Designing a minibinder against sulfofructose kinase

An arginine on a loop of sulfofructose kinase from Xanthobacteraceae stood out at this site, with acidic and hydrophobic residues of a 92-residue minibinder gathered around it. All structures and binding changes described here were computed from modelled interfaces, and none was measured.

Target sequence: MAHVLIAGSINVDRLWRLAGPLAAGGRVTHGGTELRIGGGGFGTGATLLALGHHVTLVTTLSTDDAGRACLEALSRLRFDVRHVRLTEAPTVPLEIFIDPSGERTILAPATTEARRLTALPPATVDMAYVNVRRAEPGLLAELAGRTRVVAQVPLEAGEHRPAEILVASASDHAFPSGEGALRQARQIGSPALSALVLTDGARPVEVCDDAGRSGVPVAPLTRPMDTTGAGDVFAAGLIDGLLRGAPAVAAVRRGNEIAARFLADRRAFWHDPVLSLSPVLRAEPR

Starting binder: GDDDDDAEESRRYFDLYGQQGIIRMVESLTDEQKEELADLIFSNLSEEDREALRENYSDVRDVALVVLSQGLLTGEQAEEVVDLMRELRAEN

Predicted complex (target, then binder):
């Protein structure tokens, strides 16, 4: 068991199951809606807890009913929430539209996109995981000065993520081929960055380090399945491997293993009925 | 008992009343009664927990939710907090 600090978002996701495809200017009916806890801090944190680690969560939640419902869910899952900050700004859910083909359309509020990490506790931890869009200048450099850091490359341009390992998805970020990938990653992170880890769905995970570029295979899917959250679970497995003393390539293999186990049985890491916020938040439709 | 056992006893009060139950009990209190509840809670916390909660949670109803759900009090201390909430509520 290790102690991981996670600086990452907690979202309320409102899922709408559509009777047909969503079209601009059209009309479509829906079969109902569901509220779920989500966010990058949630998926990786819940998985690390399931792997037997202690997780301290640093995030902001609202004082409204939705924010408190998230706080209750996190507490029942055994997140350490002592450093979650409550604010009076209201929760604005992400609206997620799911059509019969499984296509997802996401409507994200501008306020969620503007959130900024402003403080970190002085606690000593074994590793920190940073998955935030924005942070106050200098905050993450101070963290990296006192602990090992794994960080997601943020969607927000101009942000720095000093870290031992940077993780990015090829769907979100384009990195140069060859030696240029690690060089660009070091500009985002620091010259001390040991590796860039590039995920690309079912294609091999690329590890870019001083030894070159290594492809780590991803287990093929045996059937169509919901892959939502696999990236967050991969990050947890990567962190677990690093905490065990594995080098980057072996830790990535651990990440792929944990993600594959999650995809085979989502309840192994995430107890799906407990993740619903609907029983607490909504008046039932009549 | 063991620290884990005490934490689990404290969490049972959270399970018994639920979030809404705790919120309703604390919201029924006057400002003076809330101060009395806060004094009891904070006097029983470790210095580290007191500092963290004071930094991050400004409302005593949220402090009560966190201390019970996180098992930051012994079972006896959690019982004292719950008993005080009920006693103060009954005075209104």
């Amino acid at each position: 068991m290790a102690h991981v600090l996670i600086a990452g978002s907690i979202n309320v996701d409102r899922l709408w199951r559509l009777a047909g495809p969503l079209a601009a200017g059209g009309r479509v009916t829906h079969g109902g809606t569901e509220l779920r806890i989500g966010g990058g801090g949630f998926g990786t944190g819940a998985t690390l807890l399931a792997l037997g680690h202690h997780v301290t969560l640093v995030t902001t939640l609202s004082t409204d009913d939705a924010g408190r419902a998230c706080l209750e869910a996190l507490s029942r899952l055994r997140f350490d929430v002592r450093h979650v900050r409550l604010t009076e700004a209201p929760t604005v859910p992400l609206e997620i539209f799911i059509d019969p083909s499984g296509e997802r359309t996401i409507l994200a509020p501008a306020t969620t996109e503007a959130r900024r990490l402003t403080a970190l506790p002085p606690a000593t931890v074994d590793m920190a995981y940073v998955n935030v869009r924005r942070a106050e200048p200098g905050l993450l450099a101070e963290l990296a000065g006192r602990t090992r850091v794994v960080a997601q490359v943020p969607l927000e341009a101009g942000e720095h993520r000093p870290a031992e390992i940077l993780v990015a998805s090829a769907s979100d970020h384009a990195f140069p081929s060859g030696e240029g990938a690690l060089r660009q990653a070091r500009q985002i992170g620091s010259p001390a960055l040991s590796a860039l880890v590039l995920t690309d769905g079912a294609r091999p995970v690329e590890v870019c380090d001083d030894a070159g570029r290594s492809g780590v295979p991803v287990a093929p899917l045996t059937r169509p399945m919901d892959t939502t959250g696999a990236g967050d679970v991969f990050a947890a497995g990567l962190i677990d491997g690093l905490l065990r003393g594995a080098p980057a390539v072996a830790a990535v293999r651990r990440g792929n293993e944990i993600a594959a186990r999650f995809l085979a049985d989502r309840r192994a890491f995430w107890h799906d009925p407990v993740l619903s916020l609907s029983p607490v938040l909504r008046a039932e439709p009549r | 008992g063991d620290d884990d056992d005490d934490a689990e006893e404290s969490r049972r009060y959270f399970d018994l009343y639920g979030q809404q139950g705790i919120i309703r009990m604390v919201e029924s209190l006057t400002d003076e009664q809330k101060e009395e509840l806060a004094d009891l809670i904070f006097s029983n916390l470790s210095e580290e927990d007191r500092e963290a909660l004071r930094e991050n949670y400004s409302d005593v109803r949220d402090v009560a939710l966190v201390v019970l759900s996180q098992g930051l009090l012994t079972g006896e201390q959690a019982e004292e907090v719950v008993d005080l909430m009920r006693e103060l509520r009954a005075e209104n």

That arginine, the target's R82, formed salt bridges with binder E48 and D49 and touched binder L53 and L72. Binder Y57 and Q70 hydrogen-bonded to the target backbone nearby, while a target helix presented R68, L71, E72, S75 and R76. Each round mutated the baseline, the best binder up to that point.

Carrying Q19A, the binder in round 1 formed a stronger predicted interaction than the starting design. This helix 2 glutamine had touched target R68 and E72 and hydrogen-bonded to the R68 backbone. Alanine kept only the E72 contact, but binder F14, I23 and L65 gained contacts with target S75, R68 and L71, respectively. The smaller residue perhaps let its neighbours settle against the target helix. Q19A entered the baseline.

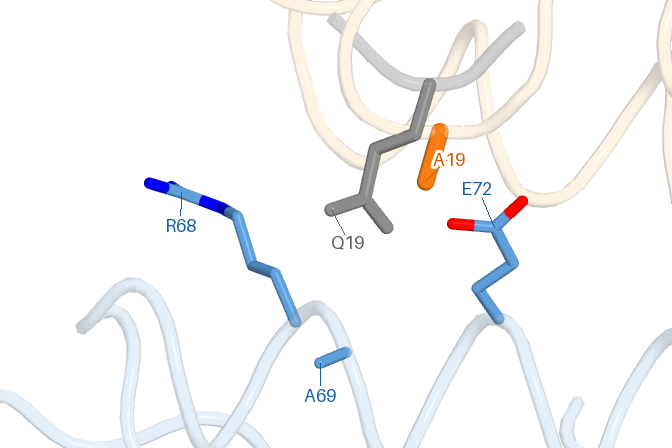
Q19A beside target R68 and E72, with the old side chain gray, the new one orange and target residues blue, as in all close-ups. In every panel, a dashed line is a polar contact in that particular model; only those that persist from model to model count as bonds in the text.

In round 2, D15S, D49S and D62R made predicted binding far weaker. The three aspartates had formed salt bridges with target R76, R82 and R68, respectively, and without them the binder could not be placed reliably. Lost charge pairing was a likely cause, though no single bridge could be blamed.

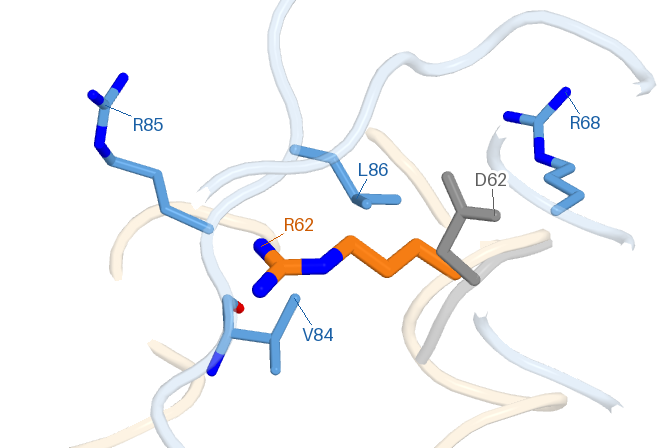
D62R, laid onto the earlier pose, near target R68 and L86.

With Y57F applied in round 3, binding was presumably maintained. The loop tyrosine had hydrogen-bonded to the backbone of target V81 and V84. Phenylalanine lost both bonds but still lay against target R82 and L86, suggesting that the hydroxyl was dispensable. The baseline kept tyrosine.

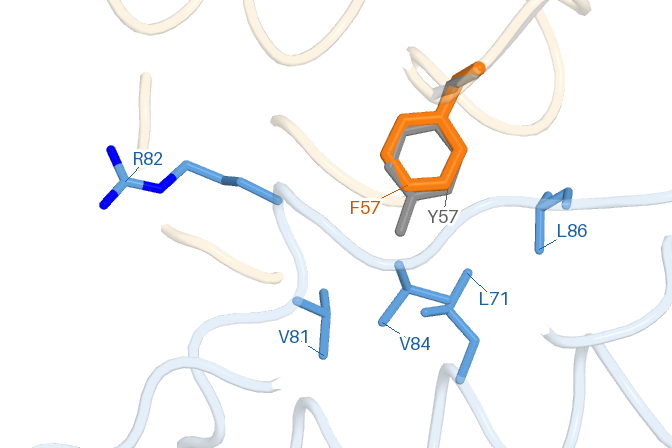
Y57F among target V81, R82, V84 and L86.

Round 4 assessed I23A, whose modelled binding was stronger than the baseline's. The helix 2 isoleucine had rested on target R68, whereas alanine had no lasting partner. Elsewhere, binder N56 gained contacts with target V84 and R85, and binder Y57 reached target L71, possibly through a small adjustment in fit. I23A was carried forward.

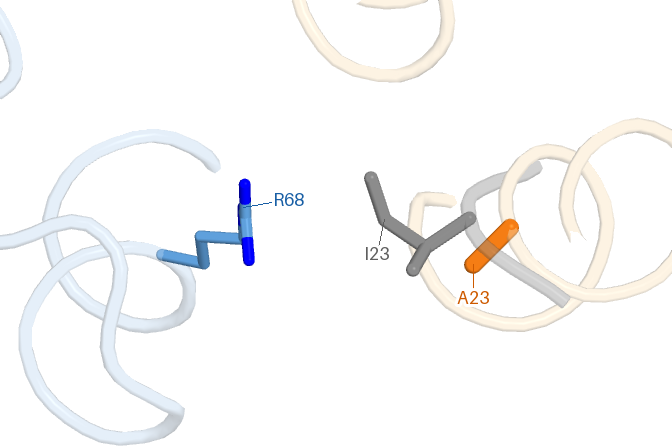
I23A beside target R68.

Carrying Y57L in round 5, the binder was predicted to interact far more weakly. Tyrosine had spanned target L71, V84 and L86 and made its two backbone hydrogen bonds; leucine reached only L86. The pose shifted, and binder F14, L53 and N56 lost contacts too. Since phenylalanine had been tolerated, this hydrophobic patch seemed to need a flat six-membered ring.

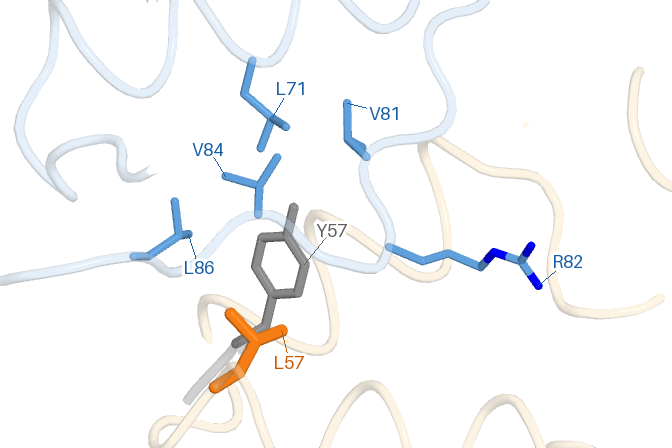
Y57L among target L71, V81, V84 and L86.

In round 6, R61F and L72M made computed binding much weaker. Phenylalanine in helix 5 still touched target R68, without the old pairing of like charges, and methionine in the following loop still touched target R82. However, binder L53, N56 and Y57 lost contacts with target R82, R85 and L71, respectively.

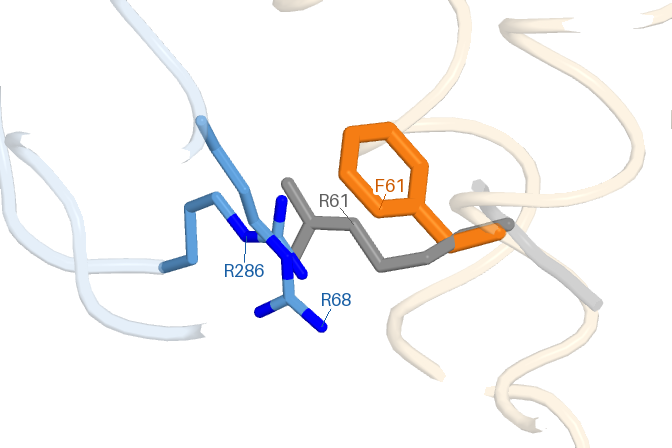
R61F near target R68 and R286.

With L72M alone in round 7, binding was presumably reduced. Methionine met target R82 as leucine had, but binder L53 again lost that arginine. Leucine's shape may have helped hold R82 where both binder residues could reach it. The smaller drop suggested that R61F had added to the preceding loss.

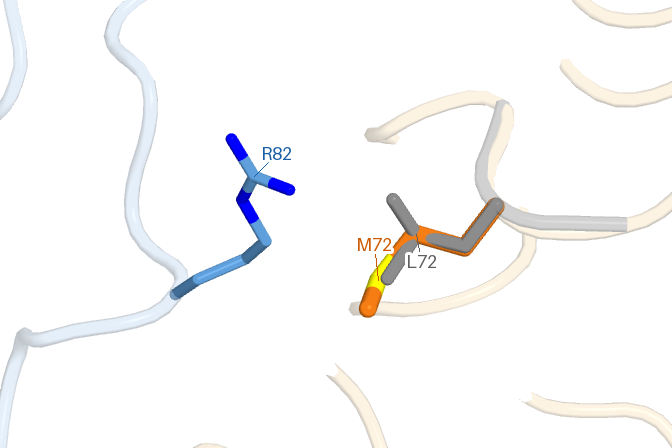
L72M against target R82.

Round 8 assessed F14I, Y57W and L65F, and predicted binding fell far below the baseline's. In helix 1, I14 kept target E72 but lost S75 and R76. W57 retained target L71 and L86, lost V84 and moved its backbone hydrogen bonding to R82. In helix 5, F65 added target E72 to its L71 contact. A salt bridge from binder D59 to target R68 also vanished. Altered bulk may have spoiled the fit, but the three effects were inseparable.

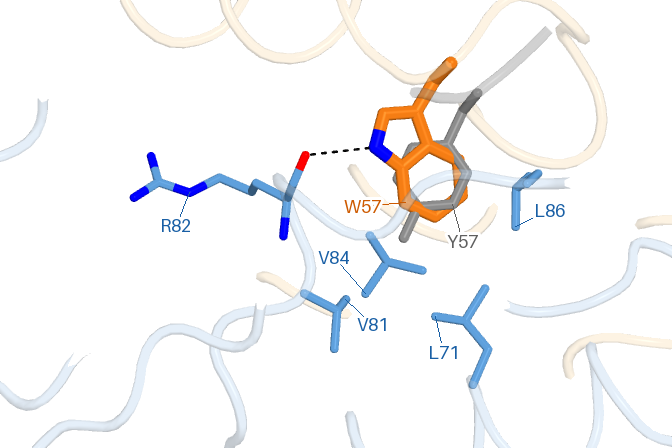
Y57W among target L71, R82, V84 and L86.

Carrying L53Q and E55D in helix 4, the round 9 binder had a far weaker predicted interaction and no dependable pose. Leucine had leaned on target R82, while glutamate had only grazed target R85. Arginine's hydrocarbon stem suits a nonpolar partner, so losing the leucine was the likelier cause, though it was not tested alone.

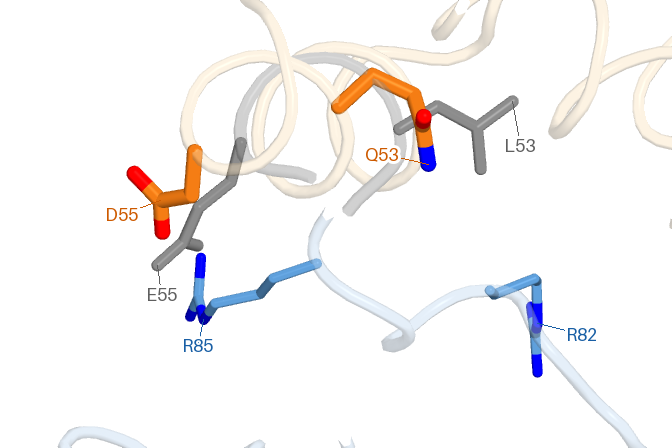
L53Q and E55D near target R82 and R85.

In round 10, R61N made modelled binding far weaker. Arginine had lain against target R68 despite their shared charge, and the shorter asparagine scarcely reached it. Binder N56 lost target V84 and R85, and binder Y57 lost target L71. A long, flexible side chain here apparently mattered more than relief from repulsion.

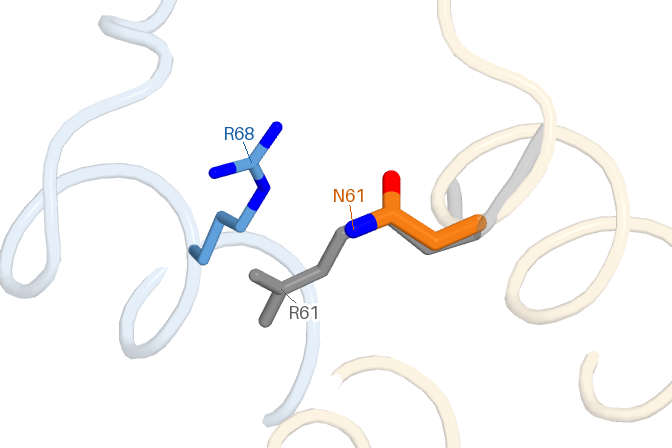
R61N beside target R68.

With L72I applied in round 11, binding was presumably reduced. Isoleucine still touched target R82, and binder E55 gained a salt bridge with target R85. But binder F14 and S69 lost target S75, and binder D15 lost its bridge to target R76. As with methionine, hydrophobicity alone seemed no substitute for leucine's shape.

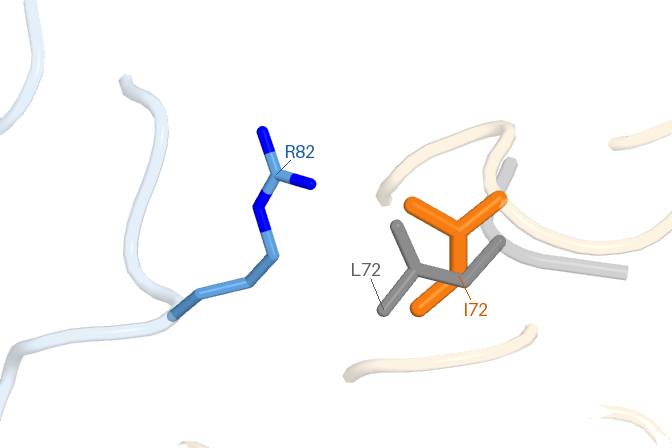
L72I against target R82.

Round 12 assessed Q20K with A23Y, and predicted binding exceeded the baseline's. Position 20 had no persistent partner before or after. Tyrosine restored a contact with target R68, although binder F14 lost target E72 and binder S69 lost its hydrogen bond to target S75. A ring can lie along an arginine, which might explain why tyrosine suited a place where isoleucine had not, but its share of the gain was unknown. Both mutations joined the baseline.

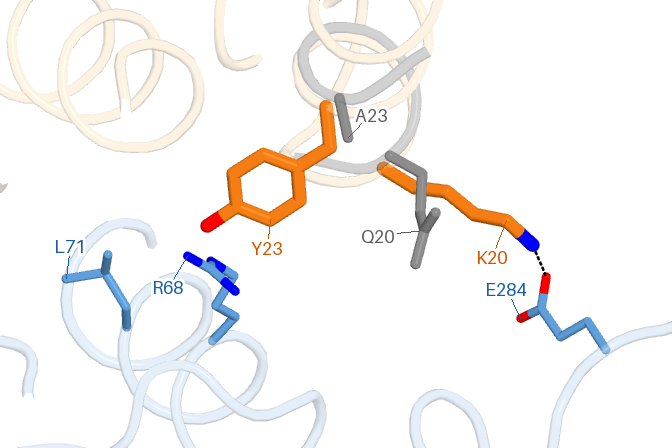
A23Y and Q20K near target R68, L71 and E284.

Carrying Y23E, A52W and N56H in round 13, the binder was expected to interact much more weakly. Glutamate lost target R68 despite its opposite charge. In helix 4, tryptophan went beyond alanine's light contacts, hydrogen-bonding to the target's R82 backbone and reaching H83, L120 and P121. Histidine kept only target R85 from asparagine's contacts along R82 to L86. Binder L53 and Y57 also lost partners, perhaps because the added bulk displaced helix 4.

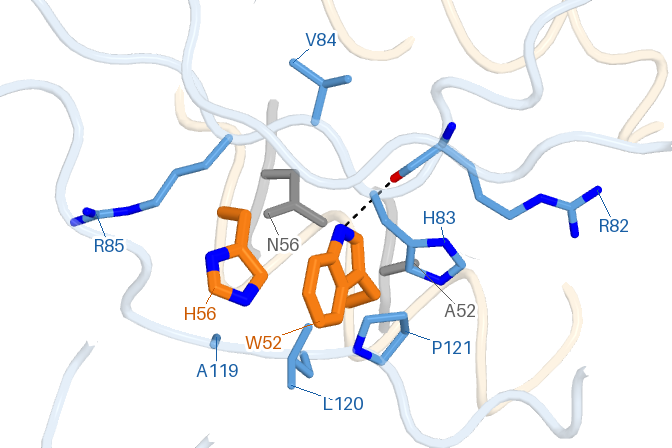
N56H and A52W near target R82, H83, R85, L120 and P121.

In round 14, L29M, N56G and R61K made predicted binding stronger. Loop position 29 stayed clear of the target. Glycine kept only asparagine's backbone-to-backbone hydrogen bond with target L86, and lysine lay against target R68 as arginine had. Binder Y57 lost its bond to target V84. These contacts did not explain the gain, and all three mutations were carried forward.

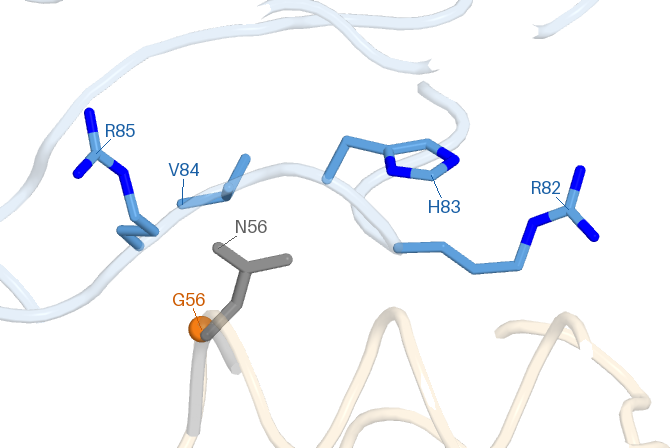
N56G beside target R82, H83, V84 and R85.

With A52V and K61E applied in round 15, binding was presumably reduced. Valine made fuller contact than alanine with target R82 and H83. Glutamate replaced lysine's packing on target R68 with a salt bridge, and binder D15 regained target R76, but binder D62 stopped packing on R68. The new bridges evidently did not compensate, though either mutation could have been responsible.

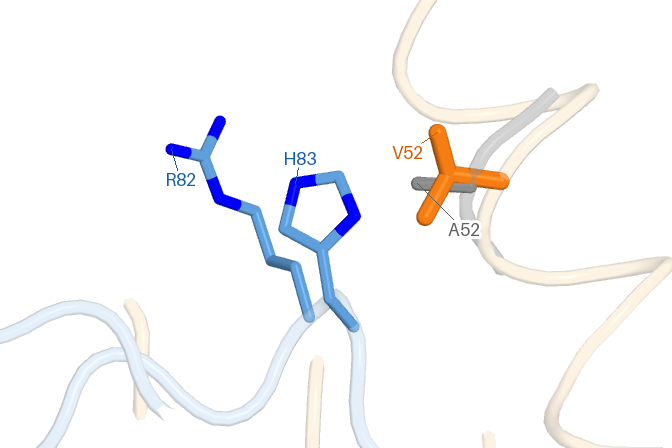
A52V beside target R82 and H83.

Round 16 assessed A19Y, K20R and D59E, and computed binding was weaker than the baseline's. Tyrosine touched target R68 and E72 but lost alanine's backbone hydrogen bond to E72. Arginine rested on target V280 and A283, where lysine had brushed A283 and E284. The loop glutamate turned a faint contact with target R68 into a salt bridge, but approached the like-charged target E88. Binder K61 no longer packed on R68, suggesting crowding there.

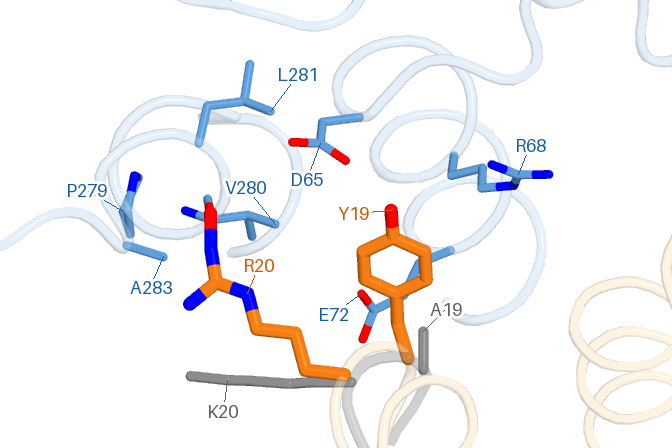
A19Y and K20R near target R68, E72, V280 and A283.

Carrying Q70W and L72M in round 17, the binder formed a far weaker predicted interaction. The helix 5 glutamine had hydrogen-bonded to the backbone of target F79 and V81. Tryptophan touched target F79, D80 and R82 but made neither bond, and binder A19 lost its bond to target E72. Methionine still met target R82. L72M alone had cost less on an earlier baseline, so Q70W probably added to the loss.

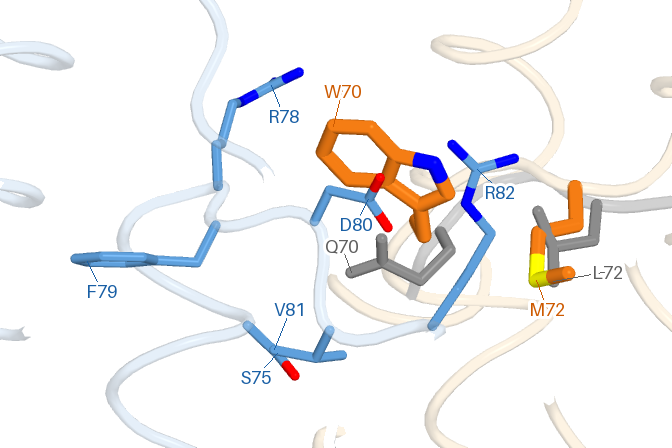
Q70W and L72M near target F79, D80, V81 and R82.

The best design was the one from round 14, carrying Q19A, Q20K, I23Y, L29M, N56G and R61K relative to the start. Its interface was modelled with confidence, and its predicted binding was far stronger than the starting binder's.

Final binder: GDDDDDAEESRRYFDLYGAKGIYRMVESMTDEQKEELADLIFSNLSEEDREALREGYSDVKDVALVVLSQGLLTGEQAEEVVDLMRELRAEN

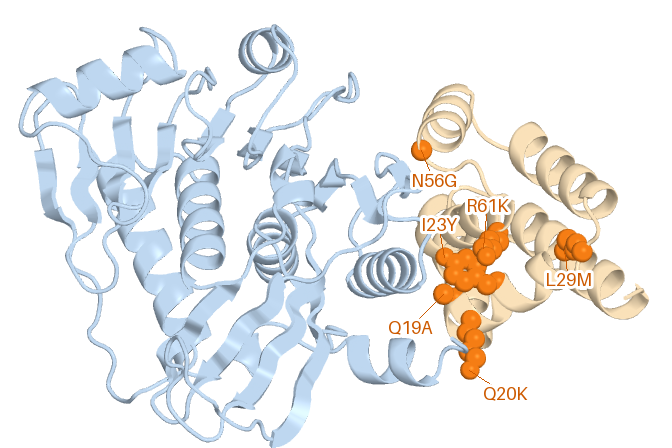
The final complex, with the target pale blue, the binder pale orange and side chains that differ from the start shown as orange spheres.

The predictions favored a binder with tyrosine or phenylalanine at 57 by target L86, and leucine at 72 against target R82. With less certainty, they favored keeping L53 beside that arginine, Q70 on the target's loop backbone, and D49 and D62 paired with target R82 and R68. Around target R68 and E72, they favored alanine at 19, a long arginine or lysine at 61 and possibly tyrosine at 23. They disfavored leucine at 57, asparagine at 61, methionine or isoleucine at 72, and combinations that removed the aspartates or added bulk at 52 and 56. Extra salt bridges did not rescue variants that had lost packing elsewhere.